Substitutions in a minibinder against a DUF600 family protein

The target was a DUF600 family protein from Eubacteriales.

Target sequence: MIFEDAFTEKQSEIISMFLEVIGDNVDTIYVFIQSDEWSAMETCAFGVKGSILGNLEAGISDKDILEIFDVIEDEIIPELEDICKEYDMPMPQEFRYVYNVASGAFDSNYRYGEELSALEDYNSGIEAQKWIDSFKV

Starting minibinder sequence: MFLPQERFRGPEIDKNDPEAIEERIEKVMELAEKNGGLEGETEEELRERVRREVEKAAKESEDDNIKVRLNFYSISN

All structures and binding effects described here were computed, and none were measured.

The first mutant carried glutamine in place of Glu39 and valine in place of Gly40, both in a binder loop. The starting design had no reliable bound model from which to read their contacts. The pair gave a predicted gain, and this mutant became the parent, the best design so far on which further substitutions were made. Neither new residue kept a steady contact with the target, so contacts did not explain the gain. Removing a negative charge may have suited this acidic target, or valine may have restrained the loop.

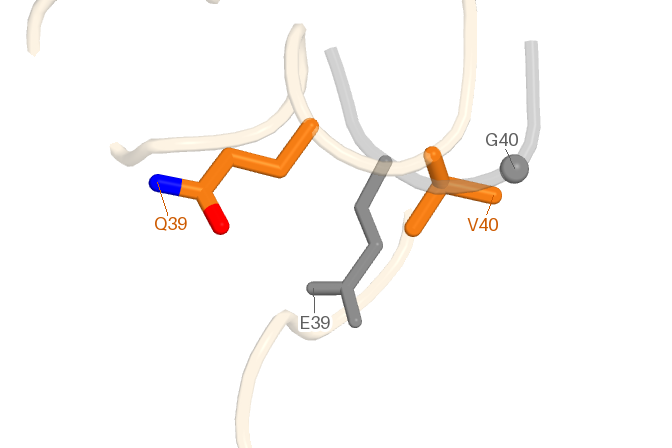
Glutamine in place of Glu39 and valine in place of Gly40, with old side chains gray and new ones orange; target residues, blue in close-ups, are too distant to appear here. The close-ups each come from a single predicted structure, whose polar contacts are dashed; the text follows the consensus of the predictions, so the two can differ.

Alanine in place of Met1, aspartate in place of Glu6, methionine in place of Phe8 and leucine in place of Arg24 were tested together. Met1 had packed against target Thr43, Ala128 and Gln129, while Glu6 grazed target Ala40, Met41 and Ser124. Phe8 lay against target Trp38, which Arg24 brushed from the binder's first helix. Predicted binding was weaker, and the parent was kept. The mutant could not be placed reliably, possibly because packing was lost at positions 1 and 8.

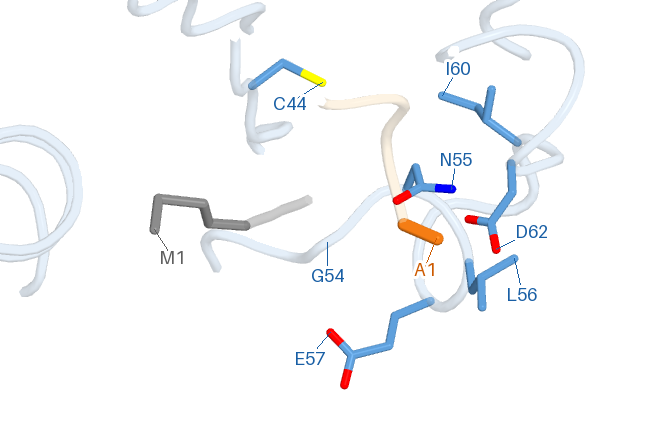
Alanine in place of Met1, overlaid on the parent's pose, with target Cys44, Gly54 to Glu57, Ile60 and Asp62.

Another mutant had tryptophan in place of Arg9. This loop arginine had formed a salt bridge with target Glu73, hydrogen-bonded to target Ser35, and packed against target Trp38 and Ser39, pairing with Trp38 backbone to backbone. The mutant scored below the parent and was dropped. No dependable pose emerged, suggesting that a bulky neutral ring was a poor replacement for a flexible cation here.

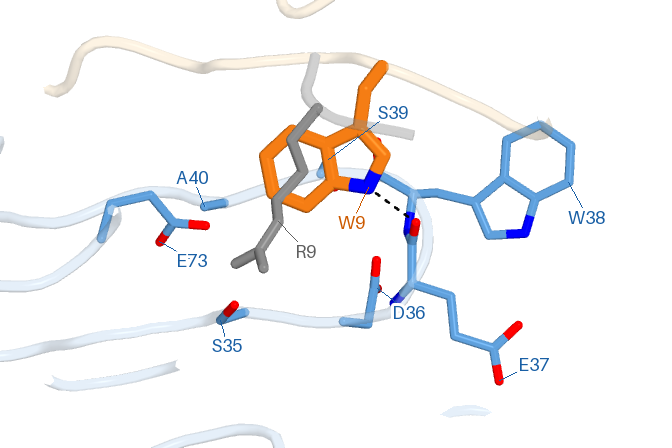
Tryptophan in place of Arg9, with target Ser35 to Ala40 and Glu73.

Glutamate in place of Pro11 altered a loop residue that had rested against target Glu37 and Trp38. A large predicted loss followed, leaving the parent unchanged. The bound position became uncertain. Glutamate may have repelled target Glu37 while giving up the packing and rigidity of the proline ring.

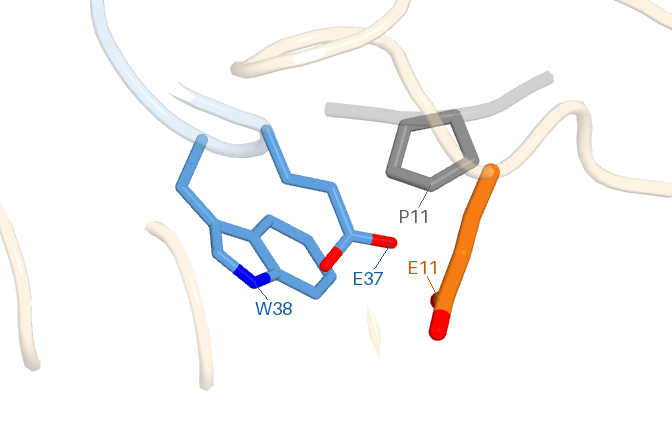
Glutamate in place of Pro11, overlaid on the parent's pose, with target Glu37 and Trp38.

On the binder's first strand, tyrosine was tried in place of Glu6, which had only skimmed target Ala40, Met41 and Ser124. Predicted binding was essentially unchanged, and tyrosine was not retained. It packed against target Met41 and hydrogen-bonded to the backbone of target Gly125, apparently without net benefit.

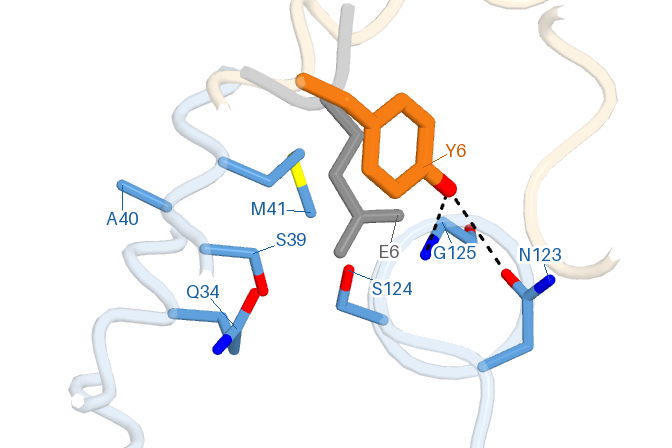
Tyrosine in place of Glu6, with target residues including Met41, Ser124 and Gly125.

Lysine in place of Arg9 changed the loop residue that contacted target Ser35, Trp38, Ser39 and Glu73. This substitution was predicted to stabilize the complex and was carried forward. Lysine preserved those contacts, added a hydrogen bond to the backbone of target Asp36, and packed against target Glu37, whose backbone now paired with binder Gly10. The slimmer cation may have fitted the target loop more closely in this pose.

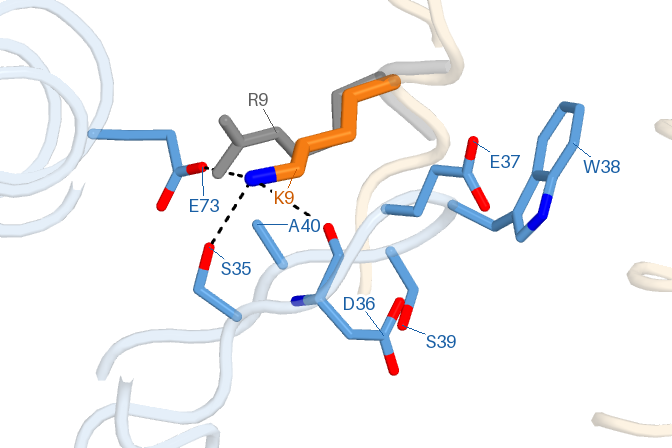
Lysine in place of Arg9, with target Ser35 to Ala40 and Glu73.

Glycine in place of Glu6 was then combined with arginine in place of Lys9. In this parent, Glu6 packed against and hydrogen-bonded to target Ser39, and Lys9 engaged target Ser35 to Ser39 and Glu73. The mutant scored far below the parent and was discarded. It had no reliable pose. Undoing the lysine's fit while removing the neighboring glutamate's hold on Ser39 may have loosened this end of the interface.

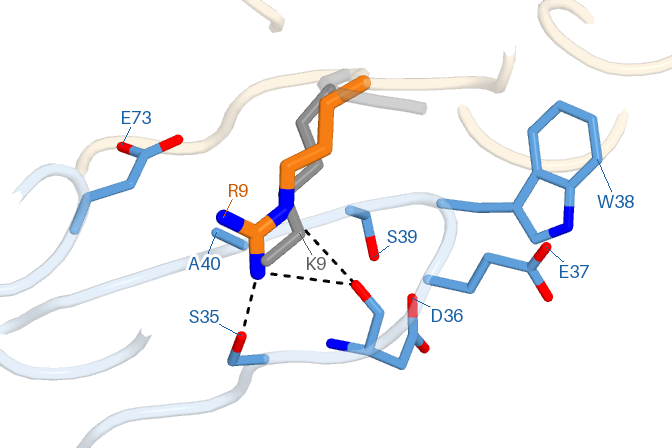
Arginine in place of Lys9, with target Ser35 to Ala40 and Glu73.

The next mutant carried isoleucine in place of Pro4, tyrosine in place of Phe8, lysine in place of Glu22 and isoleucine in place of Asn71. Pro4 had contacted target Met41 and Gly125, and Phe8 target Trp38, whereas Glu22 and Asn71 had no lasting target partner. Predicted binding was stronger, and this mutant became the parent. Ile4 lay against target Met41, Tyr8 grazed target Trp38 and Ser39, and Ile71 on the second strand just reached target Leu66. The pose shifted, with binder Met1 losing its packing as Phe2 settled onto target Ala45, Leu53 and Gly54. Isoleucine generally suits a strand better than proline does, but no single substitution could be credited.

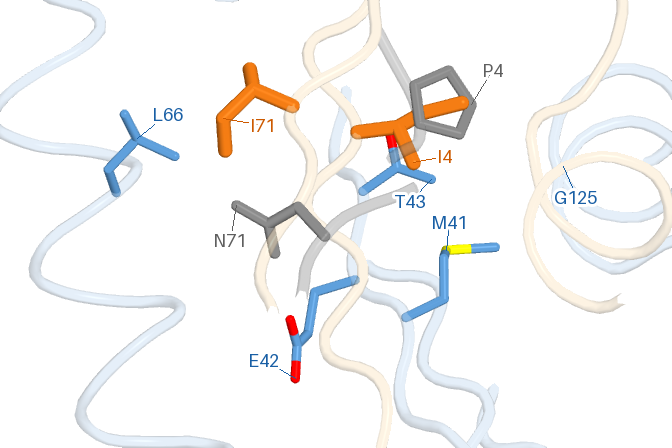
Isoleucine in place of both Pro4 and Asn71, with target Met41 to Thr43, Leu66 and Gly125.

Leucine in place of Ile4 reshaped the side chain lying against target Met41. The mutant scored about level with the parent, which was kept. Leucine reached target Thr43 as well as Met41, while contacts elsewhere were both gained and lost. Either aliphatic shape seemed acceptable.

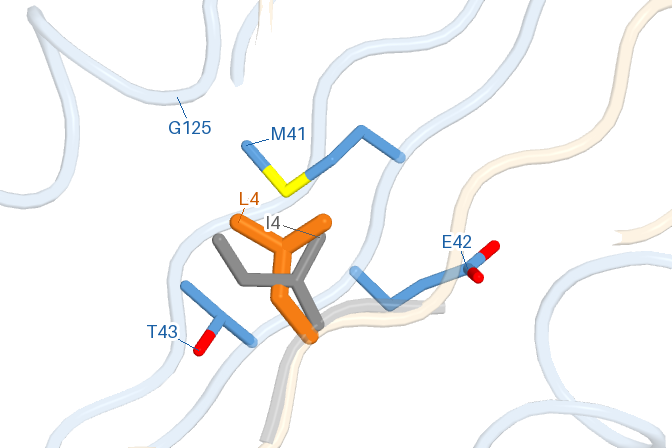
Leucine in place of Ile4, with target Met41 to Thr43 and Gly125.

Lysine in place of Gln5 and arginine in place of Glu6 made the first strand more positive. Gln5 had paired with the backbone of target Glu42, packed against target Leu66 and Phe69, and hydrogen-bonded to target Asp70; Glu6 lightly touched target Ala40 and Met41. The pair was expected to hurt binding and was not adopted. Lys5 formed a salt bridge with Asp70 but left Leu66, and Arg6 contacted target Met41 and Ser124. Binder Leu3 lost its packing with Phe69, Arg7 its salt bridge with Asp70, and Asn35 its hydrogen bond to Ser124. The new side chains may have competed for partners already in use.

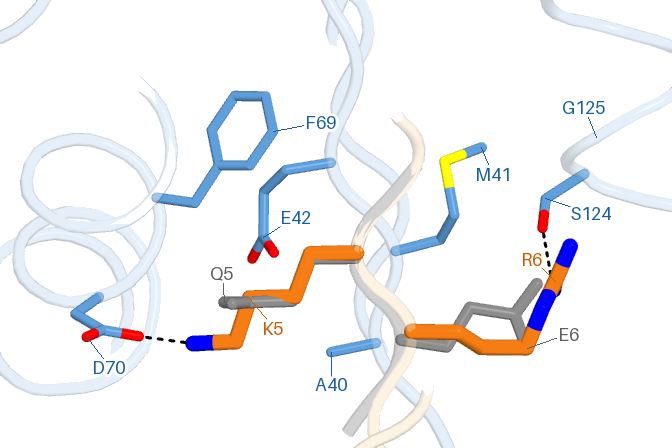
Lysine in place of Gln5 and arginine in place of Glu6, with target residues including Met41, Phe69, Asp70 and Ser124.

Glycine in place of Glu6 was next tested alone, removing a side chain from a position in marginal contact with target Ala40 and Met41. It produced a predicted gain and entered the parent. Glycine touched the same residues just as lightly, but the binder's first helix engaged further: Leu31 met target Ser39, Asn35 met target Met41, and Lys34 paired with the backbone of target Ser124. Lys9 gave up some contacts. Removing the side chain may have made room for the helix; the earlier glycine mutant had differed both in its parent's pose and at position 9.

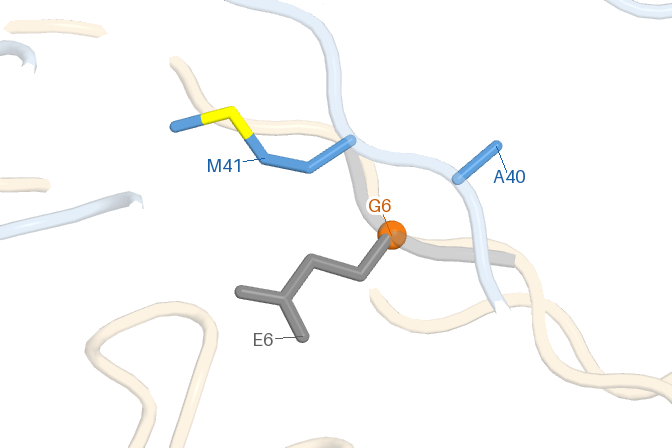
Glycine in place of Glu6, with target Ala40 and Met41.

Tryptophan in place of Gly6 was paired with histidine in place of Gly36. Gly6 had skimmed target Ala40 and Met41, and the loop backbone at Gly36 had hydrogen-bonded to target Asn123. The predicted effect was neutral, so both glycines stayed. Trp6 packed against target Ser39, and His36 only brushed Asn123. Binder Lys9 regained contacts as Leu31 and Asn35 lost their new packing, and these changes may have cancelled out.

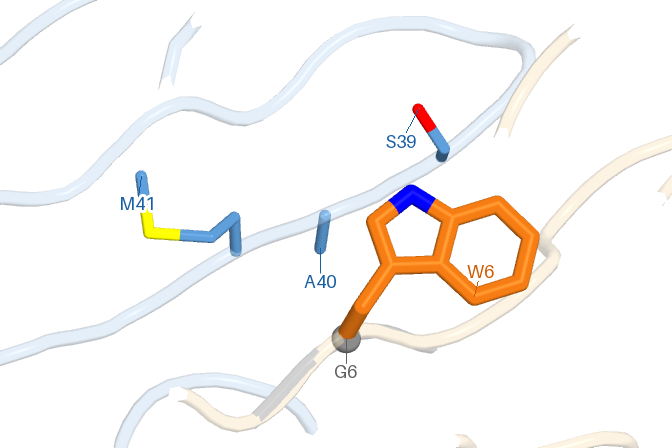
Tryptophan in place of Gly6, with target Ser39, Ala40 and Met41.

Arginine in place of Lys9 was combined with phenylalanine in place of Lys27. Lys9 now held only target Trp38, through packing and a backbone hydrogen bond, and Lys27 in the first helix had no steady target contact. The mutant scored above the parent and replaced it. Phe27 packed against Trp38, while Arg9 kept the lysine's contacts and hydrogen-bonded to the backbone of target Glu37. Covering the tryptophan with an aromatic ring was a plausible cause, since arginine had earlier fared worse than lysine, but Phe27 was not tested alone.

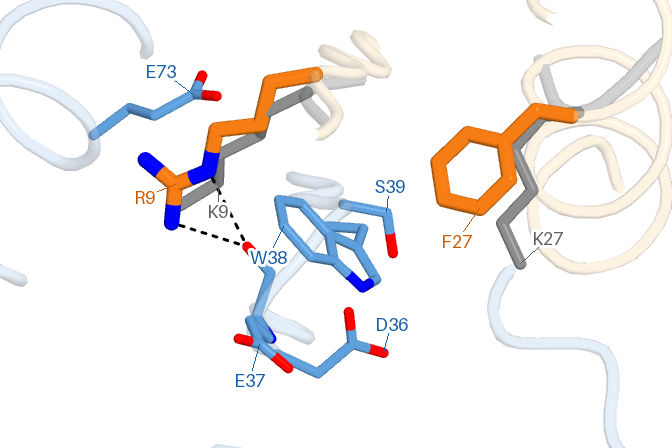
Arginine in place of Lys9 and phenylalanine in place of Lys27, with target Asp36 to Ser39 and Glu73.

A further mutant had phenylalanine in place of Leu3, valine in place of Pro11, serine in place of Arg69 and phenylalanine in place of Tyr73. Leu3 had nestled among target Asp62, Ile65, Leu66 and Phe69, with its backbone bonded to target Thr43, and Pro11 lay against target Trp38. On the second strand, Arg69 formed a salt bridge with target Asp70, and Tyr73 hydrogen-bonded to target Asp62. The set was predicted to destabilize the complex greatly and was rejected. No trustworthy pose remained. Crowding at position 3, a looser loop and lost polar bonds could each have contributed.

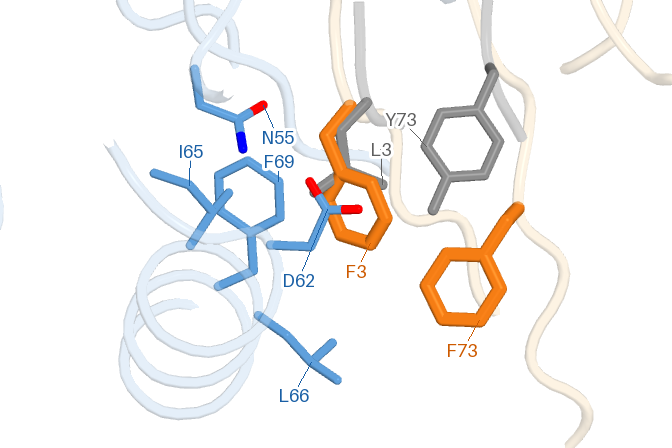
Phenylalanine in place of both Leu3 and Tyr73, with target Asn55, Asp62, Ile65, Leu66 and Phe69.

Isoleucine in place of Leu3 and asparagine in place of Pro11 again changed the residues facing the target's Asp62 to Phe69 helix and Trp38, respectively. Predicted binding hardly moved, and the parent stood. Both new residues kept the old contacts, suggesting that neither leucine nor proline was strictly required.

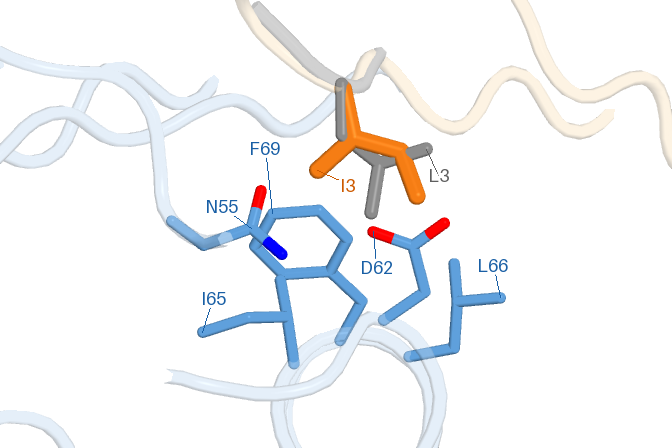
Isoleucine in place of Leu3, with target Asn55, Asp62, Ile65, Leu66 and Phe69.

Glutamine in place of Arg69 removed the binder charge paired with target Asp70. It was expected neither to help nor to hurt, and arginine was kept. Glutamine scarcely reached Asp70, so the salt bridge probably contributed little.

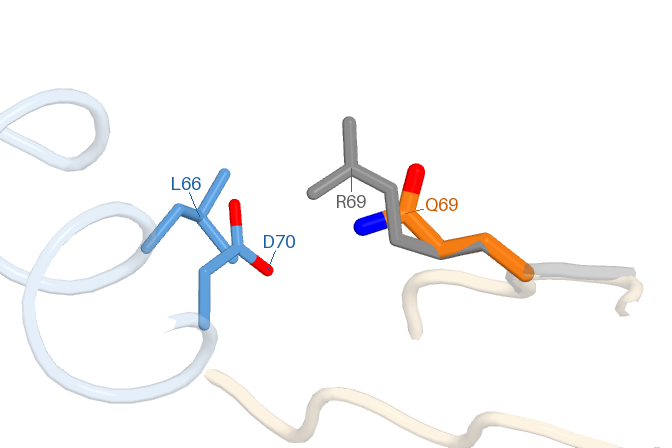
Glutamine in place of Arg69, with target Leu66 and Asp70.

The best design overall was the mutant that introduced Phe27 and restored Arg9. It differed from the start by Ile4, Gly6, Tyr8, Lys22, Phe27, Gln39, Val40 and Ile71. Its predicted binding was far stronger than that of the start, and its interface was modelled with confidence.

Final sequence: MFLIQGRYRGPEIDKNDPEAIKERIEFVMELAEKNGGLQVETEEELRERVRREVEKAAKESEDDNIKVRLIFYSISN

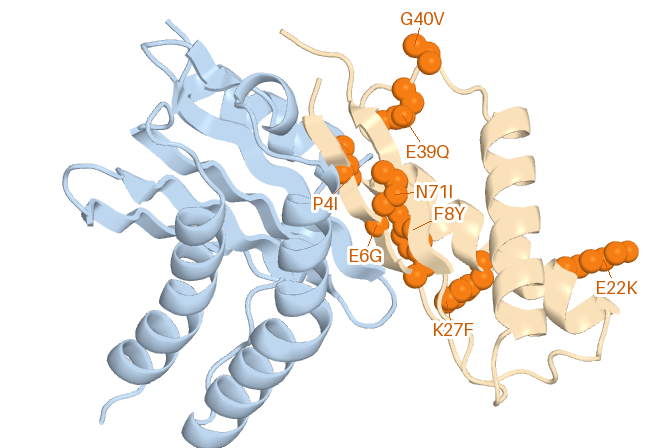
The final complex, with the target pale blue, the binder pale orange and side chains that differ from the start as orange spheres.

The predictions favored a binder whose first strand and adjoining loop hydrogen-bonded along target Trp38 to Thr43 through the backbone of positions 3, 5, 7 and 9. Hydrophobic side chains supported this pairing: Phe2 against target Ala45, Leu53 and Ile132, leucine or isoleucine at position 3 against target Ile65, Leu66 and Phe69, and either of these at position 4 against target Met41. Binder Gln5, Arg7 and Tyr73 supplied polar partners for the target's acidic helix. Target Trp38 was surrounded by binder Pro11, Phe27, Leu31 and a flexible cation at position 9. Position 6 tolerated large rings, although glycine was preferred to glutamate in the later pose, where the binder's helix bonded to target Asn123 to Gly125. The predictions disfavored tryptophan at position 9, glutamate at position 11 and paired positive charges at positions 5 and 6. They also disfavored combinations that stripped packing or polar side chains from several contact sites at once, and added contacts brought no assured gain when they displaced existing ones.